Substitutions in a minibinder directed at a BadM/Rrf2 family regulator

The target is a BadM/Rrf2 family transcriptional regulator from Actinomycetes, or possibly one domain of it.

Target sequence: MRLSARTDYALRAVSELAAAPPGPVPAERIAAAQQIPRRFLDNILLQLRRAGLIHSMRGPEGGYWLARPAEEITLADVIGVIEGRPEFQEHGGYPGAAGPLAAVWAALREHEERLLAETTFAQIVAGR

Starting binder sequence: MSFEESLEAFRKRAKNLDEDFIREFREMSPEKGFKFFYRLFKNNPKFRHLSKEEWKKIFEELYEELKKER

Here is the predicted structure of the unmutated complex.
Amino acid sequence: MRLSARTDYALRAVSELAAAPPGPVPAERIAAAQQIPRRFLDNILLQLRRAGLIHSMRGPEGGYWLARPAEEITLADVIGVIEGRPEFQEHGGYPGAAGPLAAVWAALREHEERLLAETTFAQIVAGR
Amino acid sequence: MSFEESLEAFRKRAKNLDEDFIREFREMSPEKGFKFFYRLFKNNPKFRHLSKEEWKKIFEELYEELKKER
Repeated sequence: MRLSARTDYALRAVSELAAAPPGPVPAERIAAAQQIPRRFLDNILLQLRRAGLIHSMRGPEGGYWLARPAEEITLADVIGVIEGRPEFQEHGGYPGAAGPLAAVWAALREHEERLLAETTFAQIVAGR
Repeated sequence: MSFEESLEAFRKRAKNLDEDFIREFREMSPEKGFKFFYRLFKNNPKFRHLSKEEWKKIFEELYEELKKER
């Protein structure tokens, strides 16, 4: 699986929020801790907020926090918000002797999808 | 800081909460809303002096105000 830079930054941002003590986390702190360019971070945080994964408060004491406990947010949740729901892509069959390749790719895709749906941000930050 | 000063300080901060949070907050039970409110502000240095009872009293006032707005 290849992650866009935007998706990678989003996963880093949510990891930082999952690890933080209670209370708003300023964008500057997220950007510094996870080495995320601010131009990407600001847009990513807005997208995550509109999707209901995080909340925000304005002002000098403001910032961001998870809308749900880290145990309830998966990698798939964040990737889905940033990438959008993948369009069903029919891989055309391979001709002749190459036919079995389609089954290999399907199995790999299914494993990836299951792993992403089962991995929570609580698990990610606990693995440190 | 007096109770009234603390309440006003919370009112100012509540105006800065995003619209989606306020909408969810209005639909929360008072118990869930209090837990969320407390976690959001408990580490703020301005409010560390408040007792648990003072937190509940402030929350009750703000909860009613936020349910009426927006």

All structures and binding outcomes described here come from computation, and none has been measured.

The first variant, K42V, is predicted to be advantageous and becomes the running best. Lys42, in a binder loop, rests against Pro22 of the target, whereas valine only grazes that ring. A short nonpolar side chain may suit the neighbourhood of a proline better than a long charged one, but the reduced contact does not itself explain the gain.

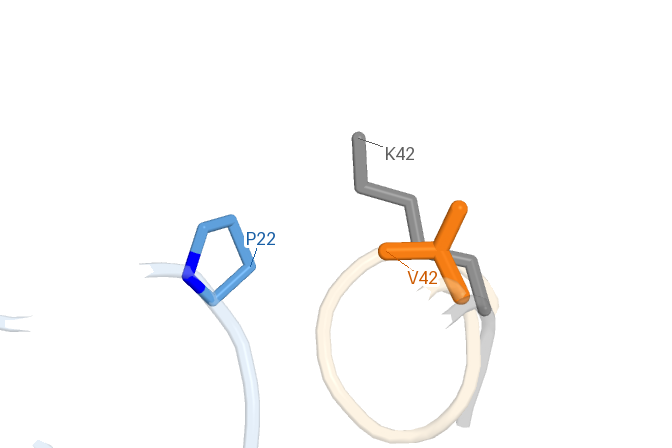
K42V beside target Pro22, with the old side chain in gray, the new one in orange and the target in blue. Here and below, any dashes link polar atoms that lie close in one sampled model; the description keeps to bonds found in a majority of the models.

R13K, in the binder's first helix, is predicted to be damaging and is discarded. Arginine and lysine both form a salt bridge with target Glu61, so charge alone does not account for the difference. The longer reach and broader hydrogen-bonding group of arginine may fit this site better.

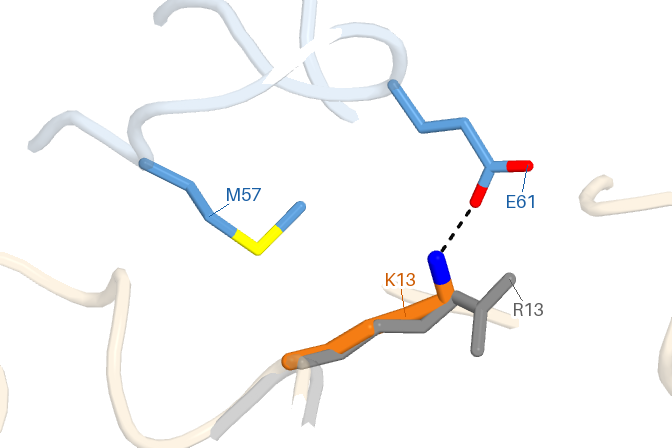
R13K with target Met57 and Glu61.

In the second helix, E24K is predicted to be tolerated, which leaves the running best unchanged. Binder Glu24 hydrogen-bonds to target His55, while lysine merely brushes His55 and Ala67. A hydrogen bond from binder Asn16 to target Arg58 also disappears, suggesting that neither bond is decisive.

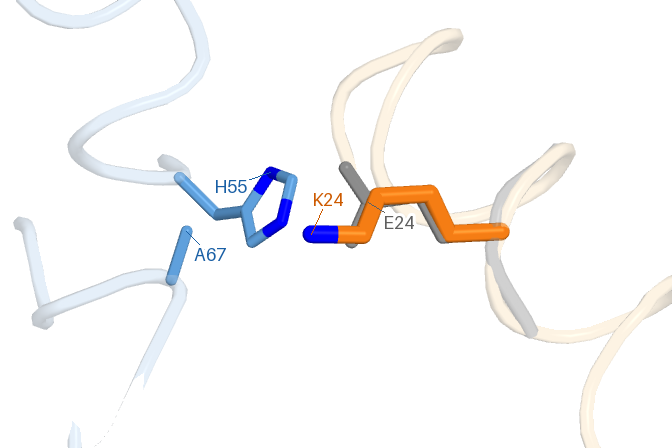
E24K with target His55 and Ala67.

The prediction for R13Q is damaging, and arginine stays. Glutamine replaces the salt bridge to target Glu61 with a neutral hydrogen bond, and binder Asn16 again loses a hydrogen bond to target Arg58. A shorter polar group that still reaches the glutamate appears to be an incomplete replacement.

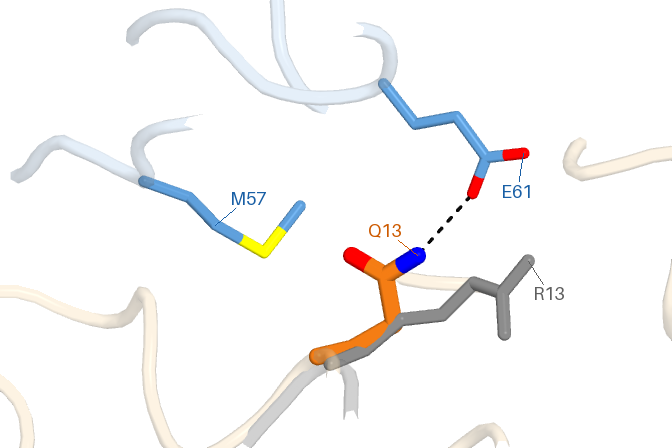
R13Q with target Met57 and Glu61.

Y63H is predicted to be advantageous and joins K42V in the running best. The position lies in the binder's fourth helix, where neither tyrosine nor histidine makes a stable contact with the target. The interface therefore offers no explanation, although an effect on the binder's own fold is possible.

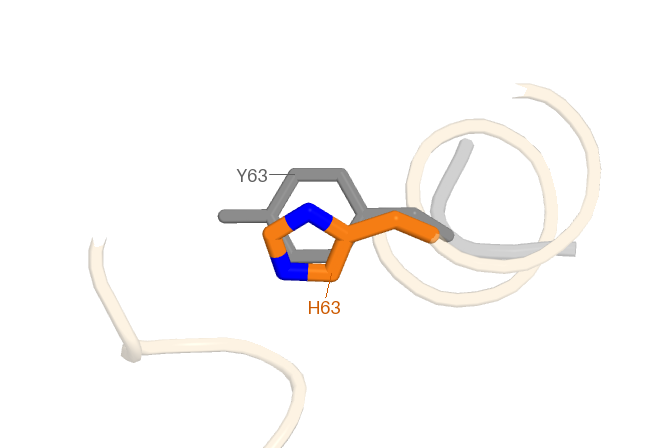
Y63H, with no target residue near enough to draw.

The variant K15D+E24Q+N43A is predicted to be severely damaging and is set aside. In the running best, binder Lys15 hydrogen-bonds through its backbone to target Arg58, Glu24 bonds to target His55, and Asn43 bonds to the backbone of target Pro22. Alanine has no side-chain group to make the last of these bonds, and aspartate reverses the charge at position 15. The variant cannot be placed reliably on the target, however, so its contacts are unknown and no single substitution can be blamed.

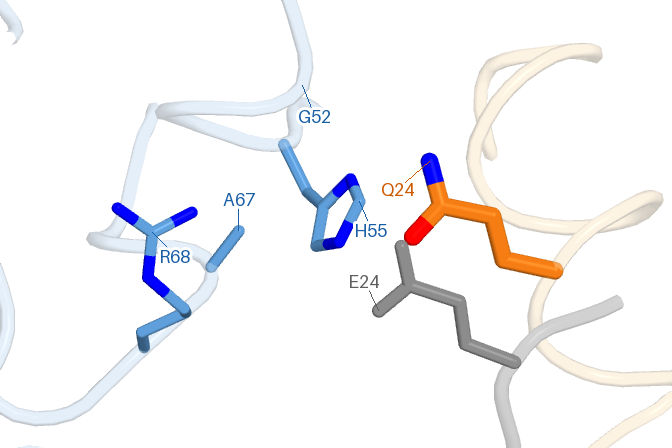
E24Q with target Gly52, His55, Ala67 and Arg68.

For R13N+D18Q+L40F, the predicted effect is strongly damaging, and none of the three is kept. Besides the salt bridge from Arg13, the substitutions affect two closely engaged binder residues. Asp18 lies against target Arg49 and His55 and hydrogen-bonds to His55 and Ser56, including the Ser56 backbone on a target strand. Leu40 sits against target Pro24 and Trp65. Lengthening the first and enlarging the second could disturb a close fit, but no dependable binding arrangement emerges to distinguish these effects.

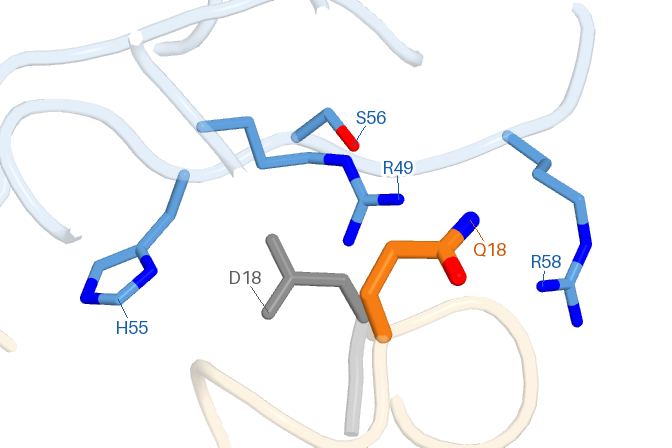
D18Q with target Arg49, His55, Ser56 and Arg58.

Tried on the background that now includes Y63H, R13K is again predicted to be damaging and is dropped. Lysine retains the salt bridge to target Glu61 as before, which strengthens the inference that the two basic residues are not interchangeable here.

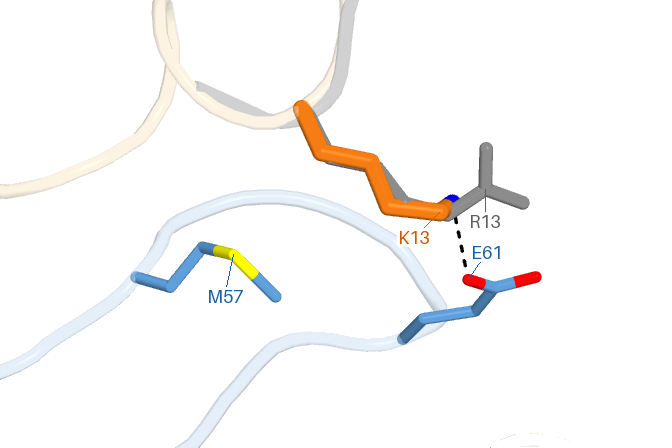
R13K in the His63 background, with target Met57 and Glu61.

R13F+R39A+V42I is predicted to be highly damaging, so the running best stands. Phe13 gives up the salt bridge and instead leans on target Met57 and Glu61. In the binder's third helix, Ala39 keeps the backbone hydrogen bond to target Gly23 but loses the packing that arginine makes against Pro22. Ile42, like valine, has only marginal contact with that proline. The lost charge pair and the lost packing are both plausible causes, and this variant does not separate them.

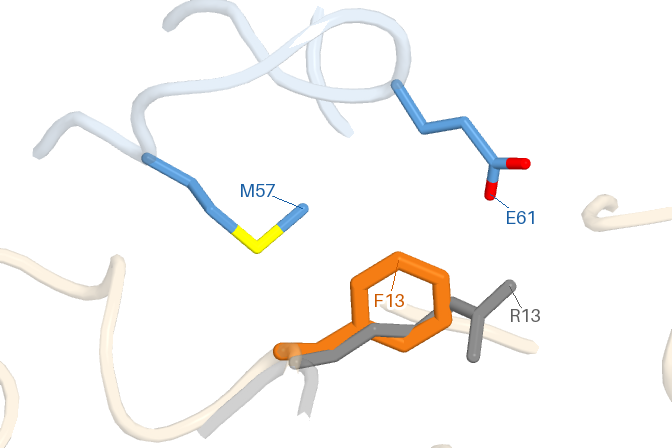
R13F with target Met57 and Glu61.

The combination R13M+D20G+W55R is predicted to be tolerated and is not carried forward. Met13 nestles against target Met57 and Glu61 without a salt bridge. Gly20 forfeits the salt bridge from binder Asp20 to target Arg49 and only skims His55, while binder position 55 has no lasting target contact as tryptophan or arginine. Elsewhere, binder Asp18 gains packing against target Ser56, and Lys15 loses its backbone bond to target Arg58. Both salt bridges can thus be spared in this combination, perhaps because flexible methionine supplies compensating nonpolar contact.

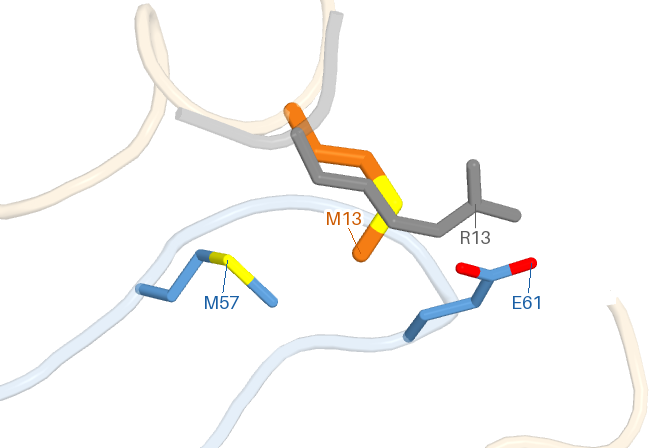
R13M with target Met57 and Glu61.

E27A is predicted to be tolerated, with no change to the running best. Neither residue at this position in the binder's second helix engages the target steadily, and alanine suits a helix well, consistent with a neutral outcome.

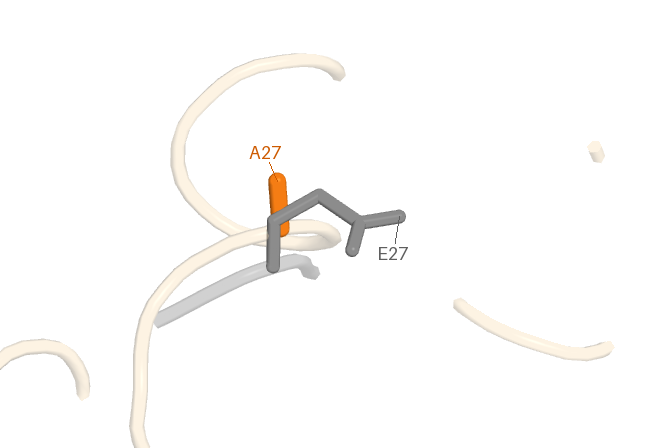
E27A, with no target residue within drawing distance.

On the current background, E24K is once more predicted to be tolerated and is not adopted. Lysine now packs against target His55 in place of the glutamate's hydrogen bond, and binder Asp20 loses its salt bridge to target Arg49. Position 24 seems to accept either charge.

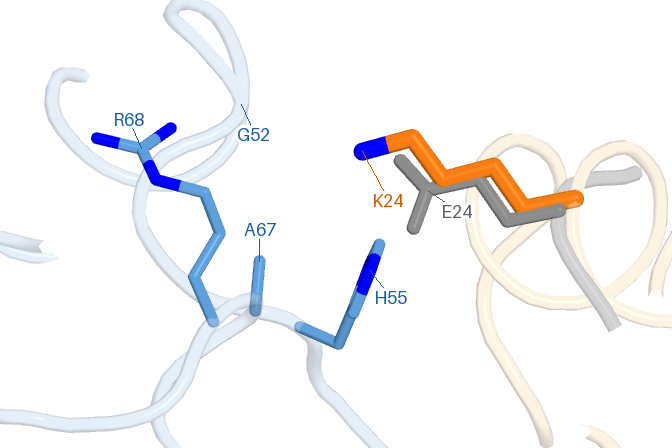
E24K with target Gly52, His55, Ala67 and Arg68.

The single substitution F41V is predicted to be severely damaging and is rejected. Phe41, in the binder's third helix, presses against target Met57, and the shorter valine holds no steady contact with the target. New packing of binder Arg13 on target Glu61 and of binder Phe36 on target Ala67 does not compensate. Aromatic rings pair well with the polarizable sulfur of methionine, and removing this one probably leaves a gap.

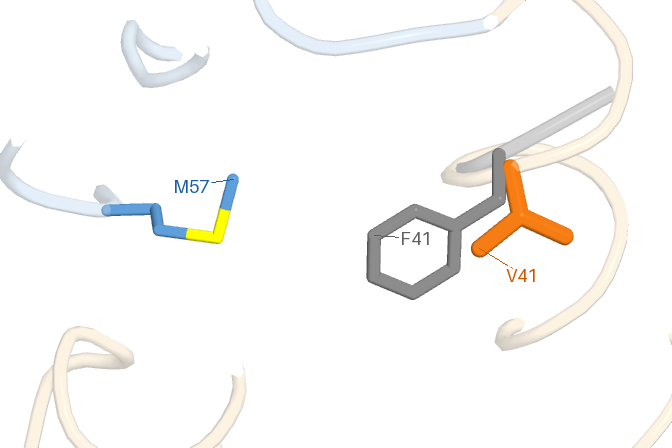
F41V with target Met57.

L17V+R39Y+E61I is predicted to be advantageous, and all three substitutions enter the running best. Val17, in the loop after the binder's first helix, preserves the leucine's contacts with target Met57 and Trp65. Tyr39 keeps both the packing on target Pro22 and the backbone bond to Gly23, now offering a flat ring to the proline. The binder's own position 61 has no stable target contact before or after. In addition, binder Phe36 now packs against target Trp65, and binder Val42 against Pro22. Fuller nonpolar packing may explain the gain, though the credit belongs to the set as a whole.

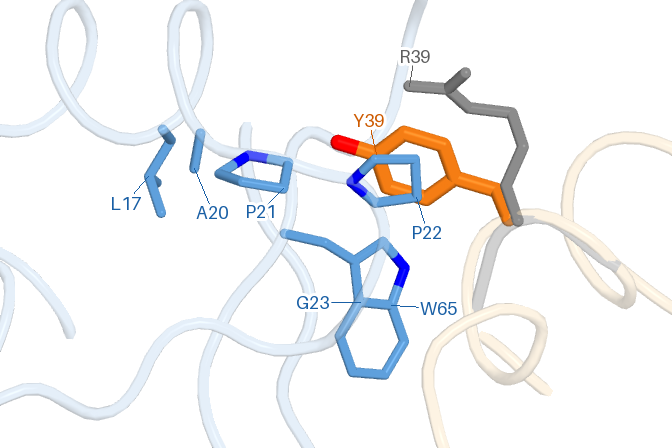
R39Y with target Leu17, Ala20, Pro21, Pro22, Gly23 and Trp65.

A strongly damaging effect is predicted for V17N, and valine is retained. Binder Val17 lies against target Met57 and Trp65, and with asparagine no reliable complex is obtained. Since leucine and valine both serve here, the likely problem is a polar amide placed against a hydrophobic surface that offers it few hydrogen-bonding partners.

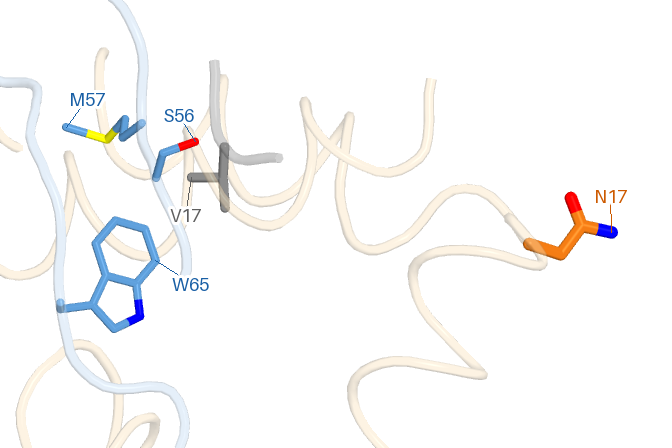
V17N laid onto the earlier design's pose, with target Ser56, Met57 and Trp65.

K46G is predicted to be damaging and is not kept. Lys46, in a binder loop, makes only glancing contact with target Glu61, and glycine makes no steady one. So small a contact explains little, but the loss of a nearby positive charge or added loop flexibility could contribute.

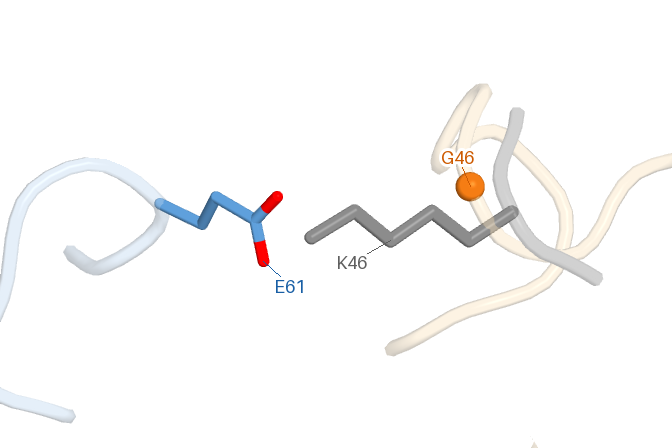
K46G with target Glu61.

In the binder's second helix, F21L is predicted to be severely damaging, and phenylalanine remains. Leucine still touches target His55 and Trp65, but the surrounding contacts shift. Binder Val17 loses its packing on Trp65, and binder Asn16 and Asp18 each lose a hydrogen bond, to target Arg58 and His55 respectively. A salt bridge from Asp18 to target Arg49 and packing of binder Tyr39 on Trp65 do not make up the difference. The phenyl ring probably fits the two target rings in a way that also holds the adjacent binder loop in place.

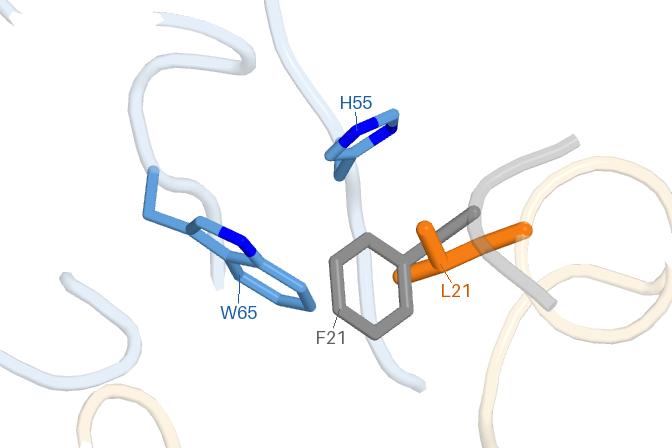
F21L with target His55 and Trp65.

The best design overall carries L17V+R39Y+K42V+E61I+Y63H. It is predicted to be far better than the starting binder, and its interface is modelled with confidence.

Final binder sequence: MSFEESLEAFRKRAKNVDEDFIREFREMSPEKGFKFFYYLFVNNPKFRHLSKEEWKKIFEILHEELKKER

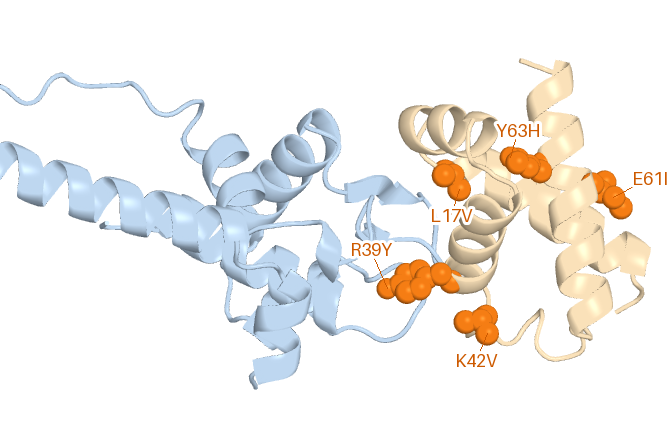
The whole final complex, with the target in pale blue, the binder in pale orange and the side chains that differ from the start as orange spheres.

The predictions favor a binder that covers target His55, Met57 and Trp65 with well-fitted nonpolar side chains. The clearest preferences are for phenylalanine at binder positions 21 and 41 and an aliphatic residue, valine or leucine, at 17. Phe36 and Leu40 complete the cover of target Trp65, while Tyr39 and Val42 meet target Pro22, although only Val42 among these four is tested alone.

Around this core, the modelled binder pairs Asn16 and Asp18 with the backbone of target Arg58 and Ser56, and Asn43 with that of Pro22, but their individual contributions remain unresolved. Opposite target Glu61, the predictions prefer arginine at binder position 13 to lysine or glutamine, with methionine tolerated in one combination. Positions 24 and 27 appear permissive, and histidine is favored over tyrosine at 63 for reasons the contacts do not reveal. The changes to avoid, on these predictions, are smaller aliphatic residues at 21 or 41, a polar residue at 17 and glycine at 46.